Q: What is the target, and where does the binder sit?

A: It is bacterial phosphopantetheine adenylyltransferase, an enzyme of coenzyme A synthesis. The site spans a strand and nearby helices and loops. All structures and outcomes here are computed predictions, not binding measurements.

Q: The target sequence is: MGKVAIYPGAFDPLTYGHIDIVERALEIFDKVILAIAHDAEKKSLFTMEERVEMAKLIFKDNPHLIVDSFKGLLVTYVEKTNAKVLLRGLRATSDFEYEFHMASMNRSLSTHLDTLFMMTSKDYFFVSSRTIKQVAKLGGTVEGLVPDLVARRLKAKFKLPVSKKRLIGWED

The starting 65-residue minibinder is: DDDDFVLRVIHKDPEIEREANEINKRFRREYEENRSEISLADMIKRFIEYLSRRYDGWAIRFRWL

The two are predicted to dock like this:
Amino acid sequence: MGKVAIYPGAFDPLTYGHIDIVERALEIFDKVILAIAHDAEKKSLFTMEERVEMAKLIFKDNPHLIVDSFKGLLVTYVEKTNAKVLLRGLRATSDFEYEFHMASMNRSLSTHLDTLFMMTSKDYFFVSSRTIKQVAKLGGTVEGLVPDLVARRLKAKFKLPVSKKRLIGWED
Amino acid sequence: DDDDFVLRVIHKDPEIEREANEINKRFRREYEENRSEISLADMIKRFIEYLSRRYDGWAIRFRWL
């Protein structure tokens, strides 16, 4: 017990799979930093500000979970913190090769950094942010797979008017 | 290419943790005896596949030395 772990990711959006991993990590570590990565290519559904806000609301009652955001290289961000552990979630064994490759690429900067690979529980192994967005876009139900807040934000995102120039404010 | 590392299983159930780490020792021994045929990534992937069929709720701590 007693150290700080960083859990980096896009979290676009946060799912119960991610929350499961955070909760299990908080049984091991004093604090977990949920480090939300900026998407410079603008491929995320939610802006970084939206993702940070949702995470802060979801974890508002847990002072041991810190929400942060970063741009650029993960290793550069990690060096600025006192964290000694990098937390990575696995949904399937196929995720490991990518995650191990990433851990190995930064070896010279991370030889003193532990990586903790956590397998997602059986209840959530099929849950990914990509799958959640696909289901929500098609009008499917995501309740039970993401927090209710996230489900509502997904519905709002896919029901937005054609253009904000057209007047979200105008029509109100 | 004789990289050294820490690899350990963490689990809430002490019996599962002990059992999984005994199995870890066997996978590691096989890897070390067959490095020309088995990569570290392959060994860990095979171990993870084994754990996934038997247990839920595990994590693997990994660090290069």

The first trial makes I10M, K45N and D56E in the binder. I10 rests on target I28, K45 pairs with target E97, and D56 grazes target S121 and K122. What happens?

A: The variant is inferior by the score. M10 moves to target L116, N45 loses the salt bridge, and E56 has no lasting contact. Their effects cannot be separated.

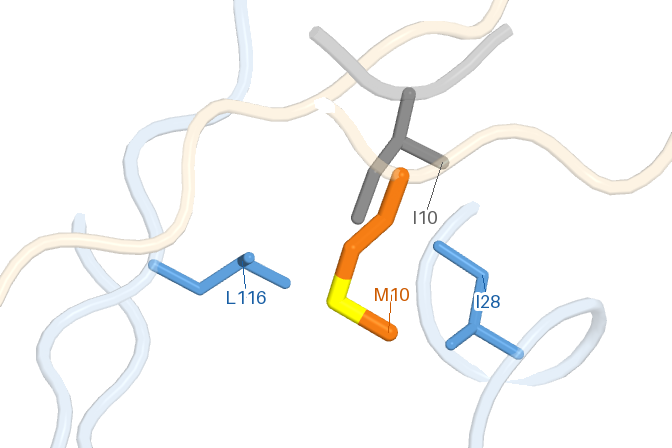
I10M near target I28 and L116, with the old side chain gray, the new orange and target residues blue. Each close-up shows one of several predicted models, with close polar atoms joined by dashes; only those that persist from model to model count as bonds in the text.

Q: What about I60V, where the binder's second strand makes a backbone hydrogen bond with target F117?

A: The score is about level, so I60 stays. Valine keeps the bond, probably because it also suits a strand.

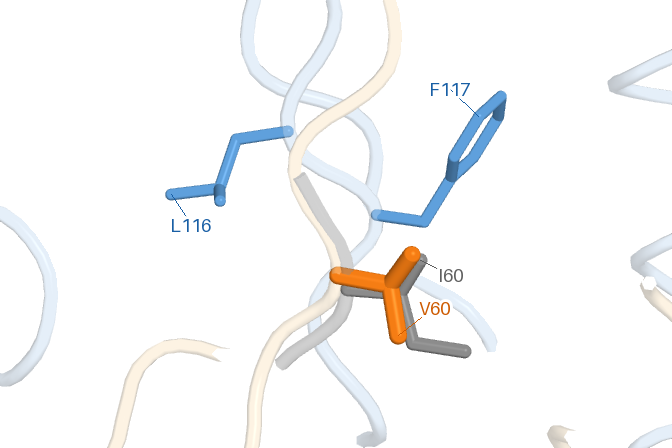
I60V beside target L116 and F117.

Q: And E49N with D56Y? E49, in the binder's second helix, touches target T93, while D56 skims the target loop.

A: That is far inferior by the score. Y56 lies against target S121 and K122, but binder positions 49 and 48 leave target T93, and salt bridges to target E97 and R107 disappear. Those losses may outweigh the gain.

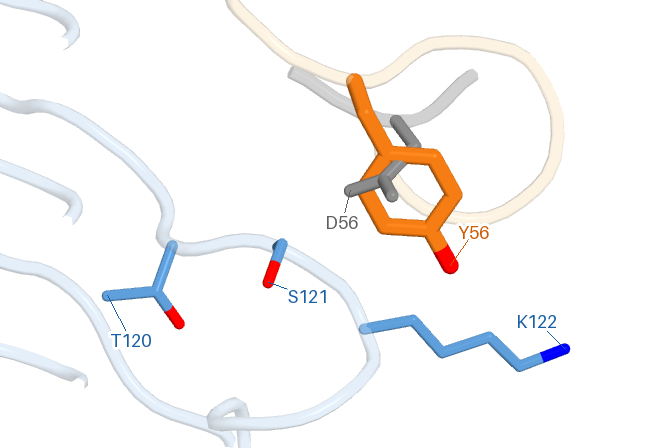
D56Y beside target T120, S121 and K122.

Q: Binder F62 lies against target F100 and F117 and bonds to target T115's backbone. How does F62K fare?

A: It is far inferior by the score, and the binder cannot be placed reliably. A charge probably suits this aromatic patch poorly.

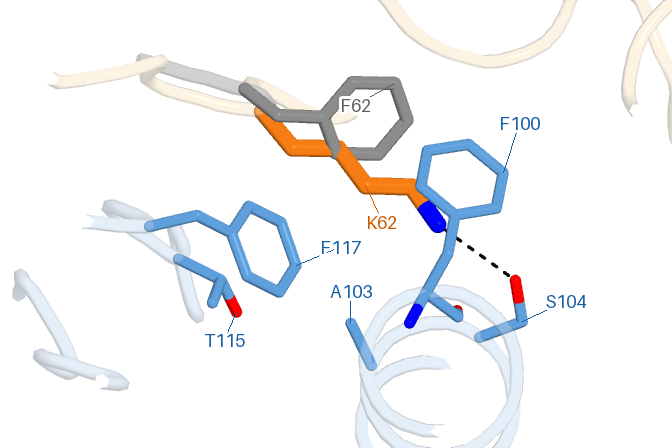
F62K among target F100, T115 and F117.

Q: And I48D, where the binder helix meets target T93 and F96?

A: Also far inferior by the score, with an uncertain placement. Burying aspartate against phenylalanine is likely costly.

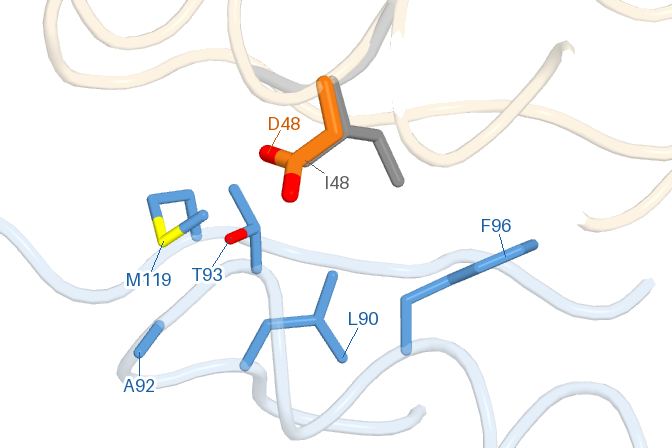
I48D, overlaid on the earlier pose, near target T93 and F96.

Q: Binder loop residue K12 forms a salt bridge with target E27. What does K12R do?

A: It is superior by the score and is carried forward. The bridge persists, so the contacts do not explain the gain, though arginine's broader charged group may fit glutamate better.

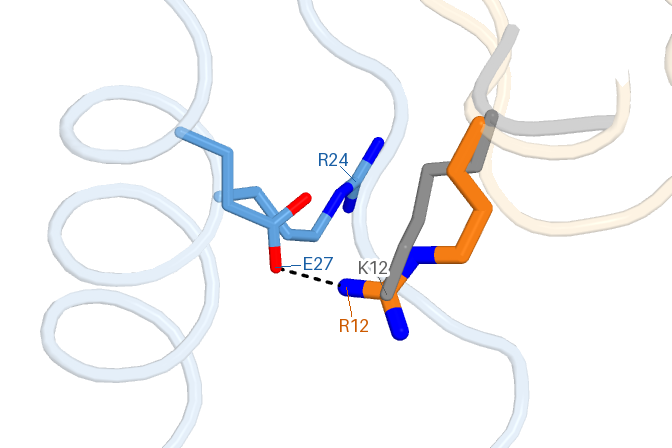
K12R beside target R24 and E27.

Q: On that background come D2Y, K45V and W64R. D2 has no regular partner, K45 pairs with target E97, and W64 rests on target F100 and R107. What is the result?

A: By the score, it is far inferior to the best design so far. Y2 stays free and V45 meets target F96. R64 gains a backbone bond to target D114, but leaves target F100 and may be repelled by target R107.

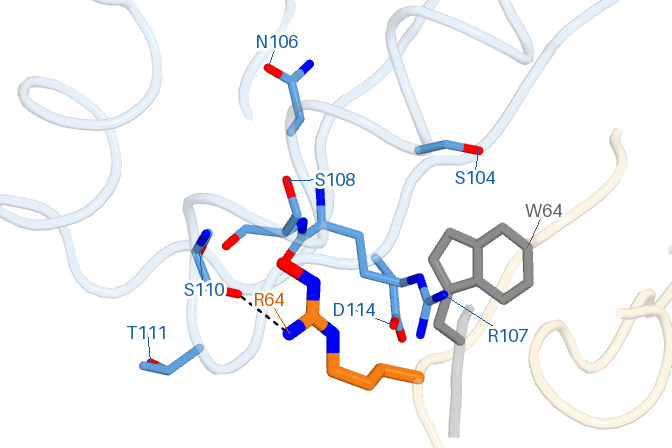
W64R near target S104, R107 and D114.

Q: What of K45H, D56Y and W64T? K45 and W64 have those same partners, and D56 now bonds to target K122's backbone.

A: This trial is far inferior by the score. The binder shifts, with H45 on target A92 and F96 and Y56 on target R24 and E27. T64 hardly reaches the target, and binder R12 loses its salt bridge, suggesting several anchors are disturbed.

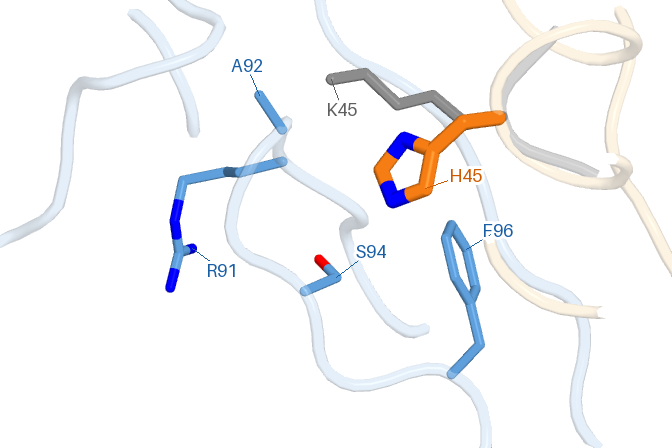
K45H near target A92 and F96, with the old binder overlaid on the new pose.

Q: How about D56N, W58F and L65A? D56 bonds to target K122, W58's backbone to target R24 and M119, and L65's backbone to target R107.

A: The set is far inferior by the score. F58 still touches target M119, but all those hydrogen bonds vanish, a plausible cause.

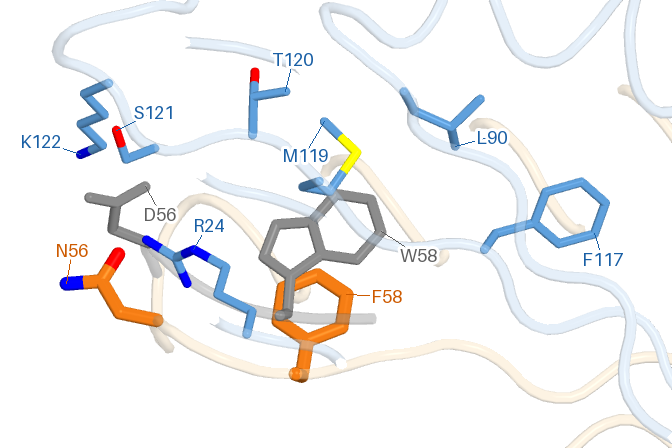
W58F and D56N near target R24, M119 and K122.

Q: Next are A41M, K45L and R61Y. A41 touches target F100, K45 pairs with target E97, and R61 now only brushes target D114 through L116. How do they do?

A: They are superior by the score, and all are kept. M41 spans target E97 and F100, L45 covers target F96 and E97, and Y61 touches target M1 and hydrogen-bonds to target D114. Added packing seems to outweigh the lost salt bridge, though no single mutation can be credited.

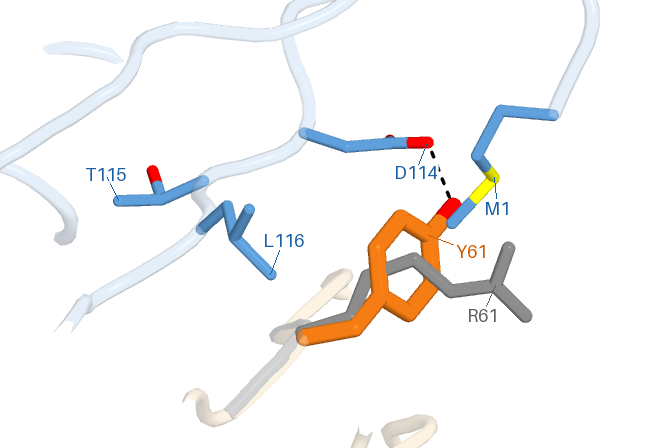
R61Y near target M1, D114 and L116.

Q: And R12E, G57N and A59V? R12 pairs with target E27, G57's backbone bonds to target R24, and A59 sits on target L116 and M118.

A: By the score, they are far inferior. V59 keeps its contacts, but N57 loses the bond and E12 faces target E27, where like charges probably repel.

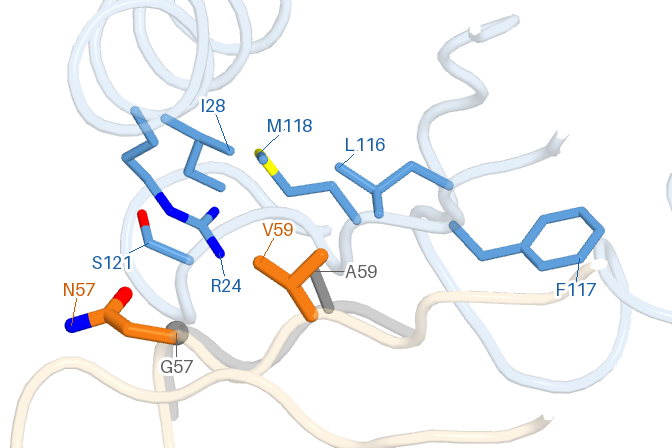
A59V and G57N near target R24, L116 and M118.

Q: Binder Y61 contacts target M1 and D114, and W64 target F100 and R107. What about Y61N with W64F?

A: The pair is far inferior by the score. F64 adds target A103 and S104, while N61 touches only target L116 and binder D56 lets go of the target loop. The lost hydrogen bonds may matter more.

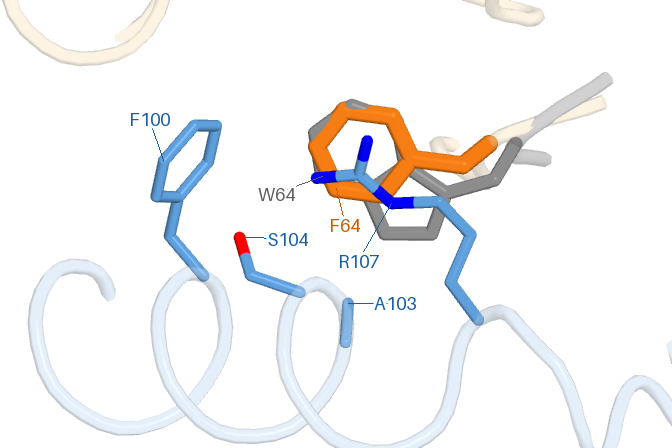
W64F near target F100 and R107, with the old binder overlaid on the new pose.

Q: What about R12Y with L45F, where R12 pairs with target E27 and L45 covers target F96 and E97?

A: That too is far inferior by the score. Y12 scarcely reaches target E27, F45 meets target T93 and F96, and binder D56 loses its hydrogen bond. Removing the charge pair likely contributes.

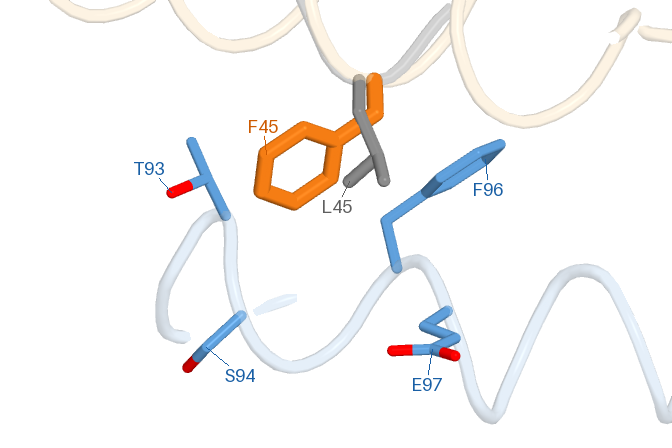
L45F near target T93, F96 and E97.

Q: And M41A, I44F and D56N? M41 touches target E97 and F100, I44 target F96 and F100, and D56 target S121 and K122.

A: The variant comes out far inferior by the score. F44 adds target F117, but binder I60 stops packing there, suggesting crowding. A41 gives up target E97, and N56 loses the bond to target K122.

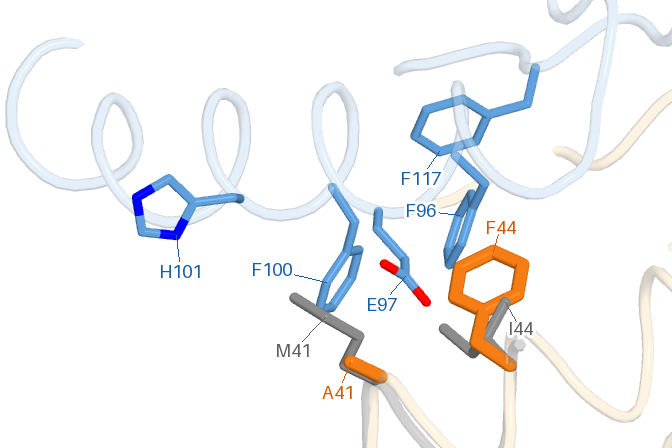
I44F and M41A near target F96, E97, F100 and F117.

Q: What do R12L, D56P and Y61A do? The old residues make polar links to target E27, K122 and D114, respectively.

A: They are far inferior by the score, leaving no dependable pose. Removing three polar anchors together may be the reason.

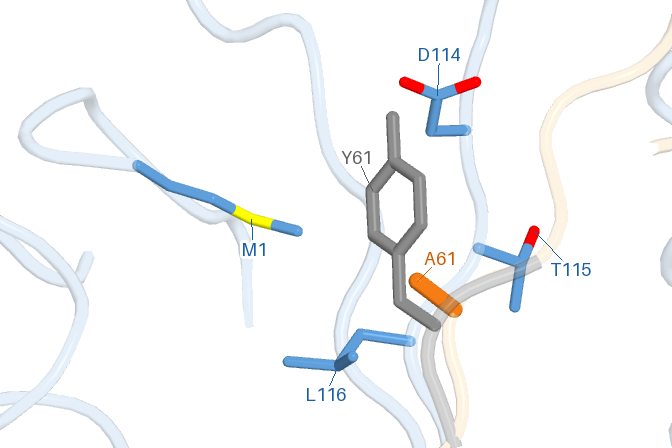
Y61A near target M1, D114 and L116.

Q: And G57E with F62L? G57's backbone bonds to target R24, and F62 lies against target F100 and F117.

A: This pair is superior by the score and is kept. E57 retains the bond and leans on target R24 and S121, despite the like charge of target D20. L62 keeps its aromatic partners and backbone bond, and adds packing against target T115. Either mutation could be improving the fit.

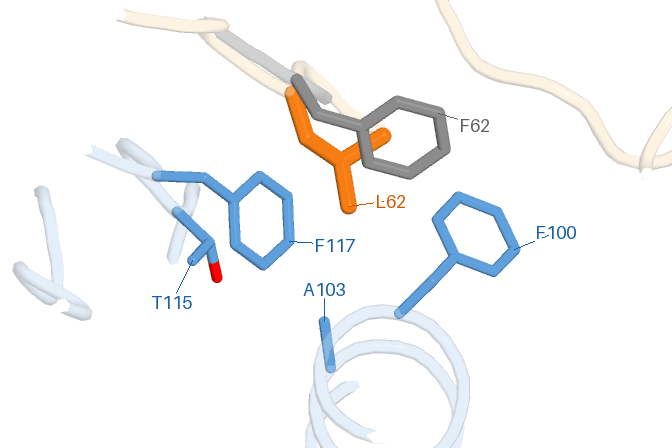
F62L among target F100, T115 and F117.

Q: Which design is best overall?

A: The one carrying K12R, A41M, K45L, G57E, R61Y and F62L. It is far superior to the start by the score, with a confidently predicted interface: DDDDFVLRVIHRDPEIEREANEINKRFRREYEENRSEISLMDMILRFIEYLSRRYDEWAIYLRWL

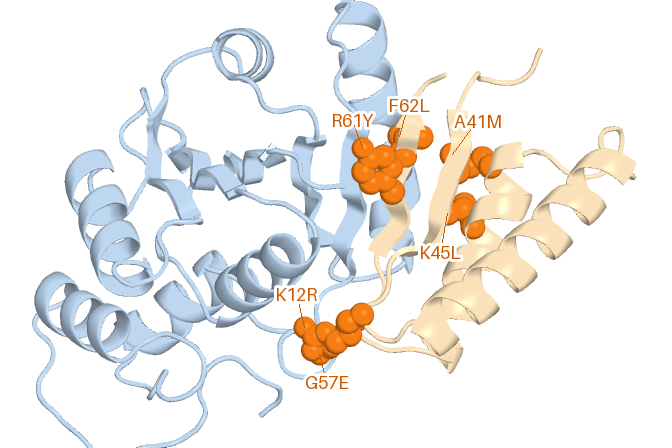
The final complex, with the target pale blue, the binder pale orange and mutated side chains as orange spheres.

Q: What does this target want from a binder?

A: The predictions favor backbone pairing of binder positions 58, 60 and 62 with target M119, F117 and T115. Beside that, nonpolar side chains at binder 41, 44, 45, 48 and 62 cover target F96, F100 and F117. Around this core they favor arginine at binder 12 facing target E27, and also aspartate at 56, tyrosine at 61 and tryptophan at 58 and 64, though the evidence for those four comes only from combined mutations. They disfavor charges in the core, as with binder D48 or K62, and probably like charges facing target E27 or R107.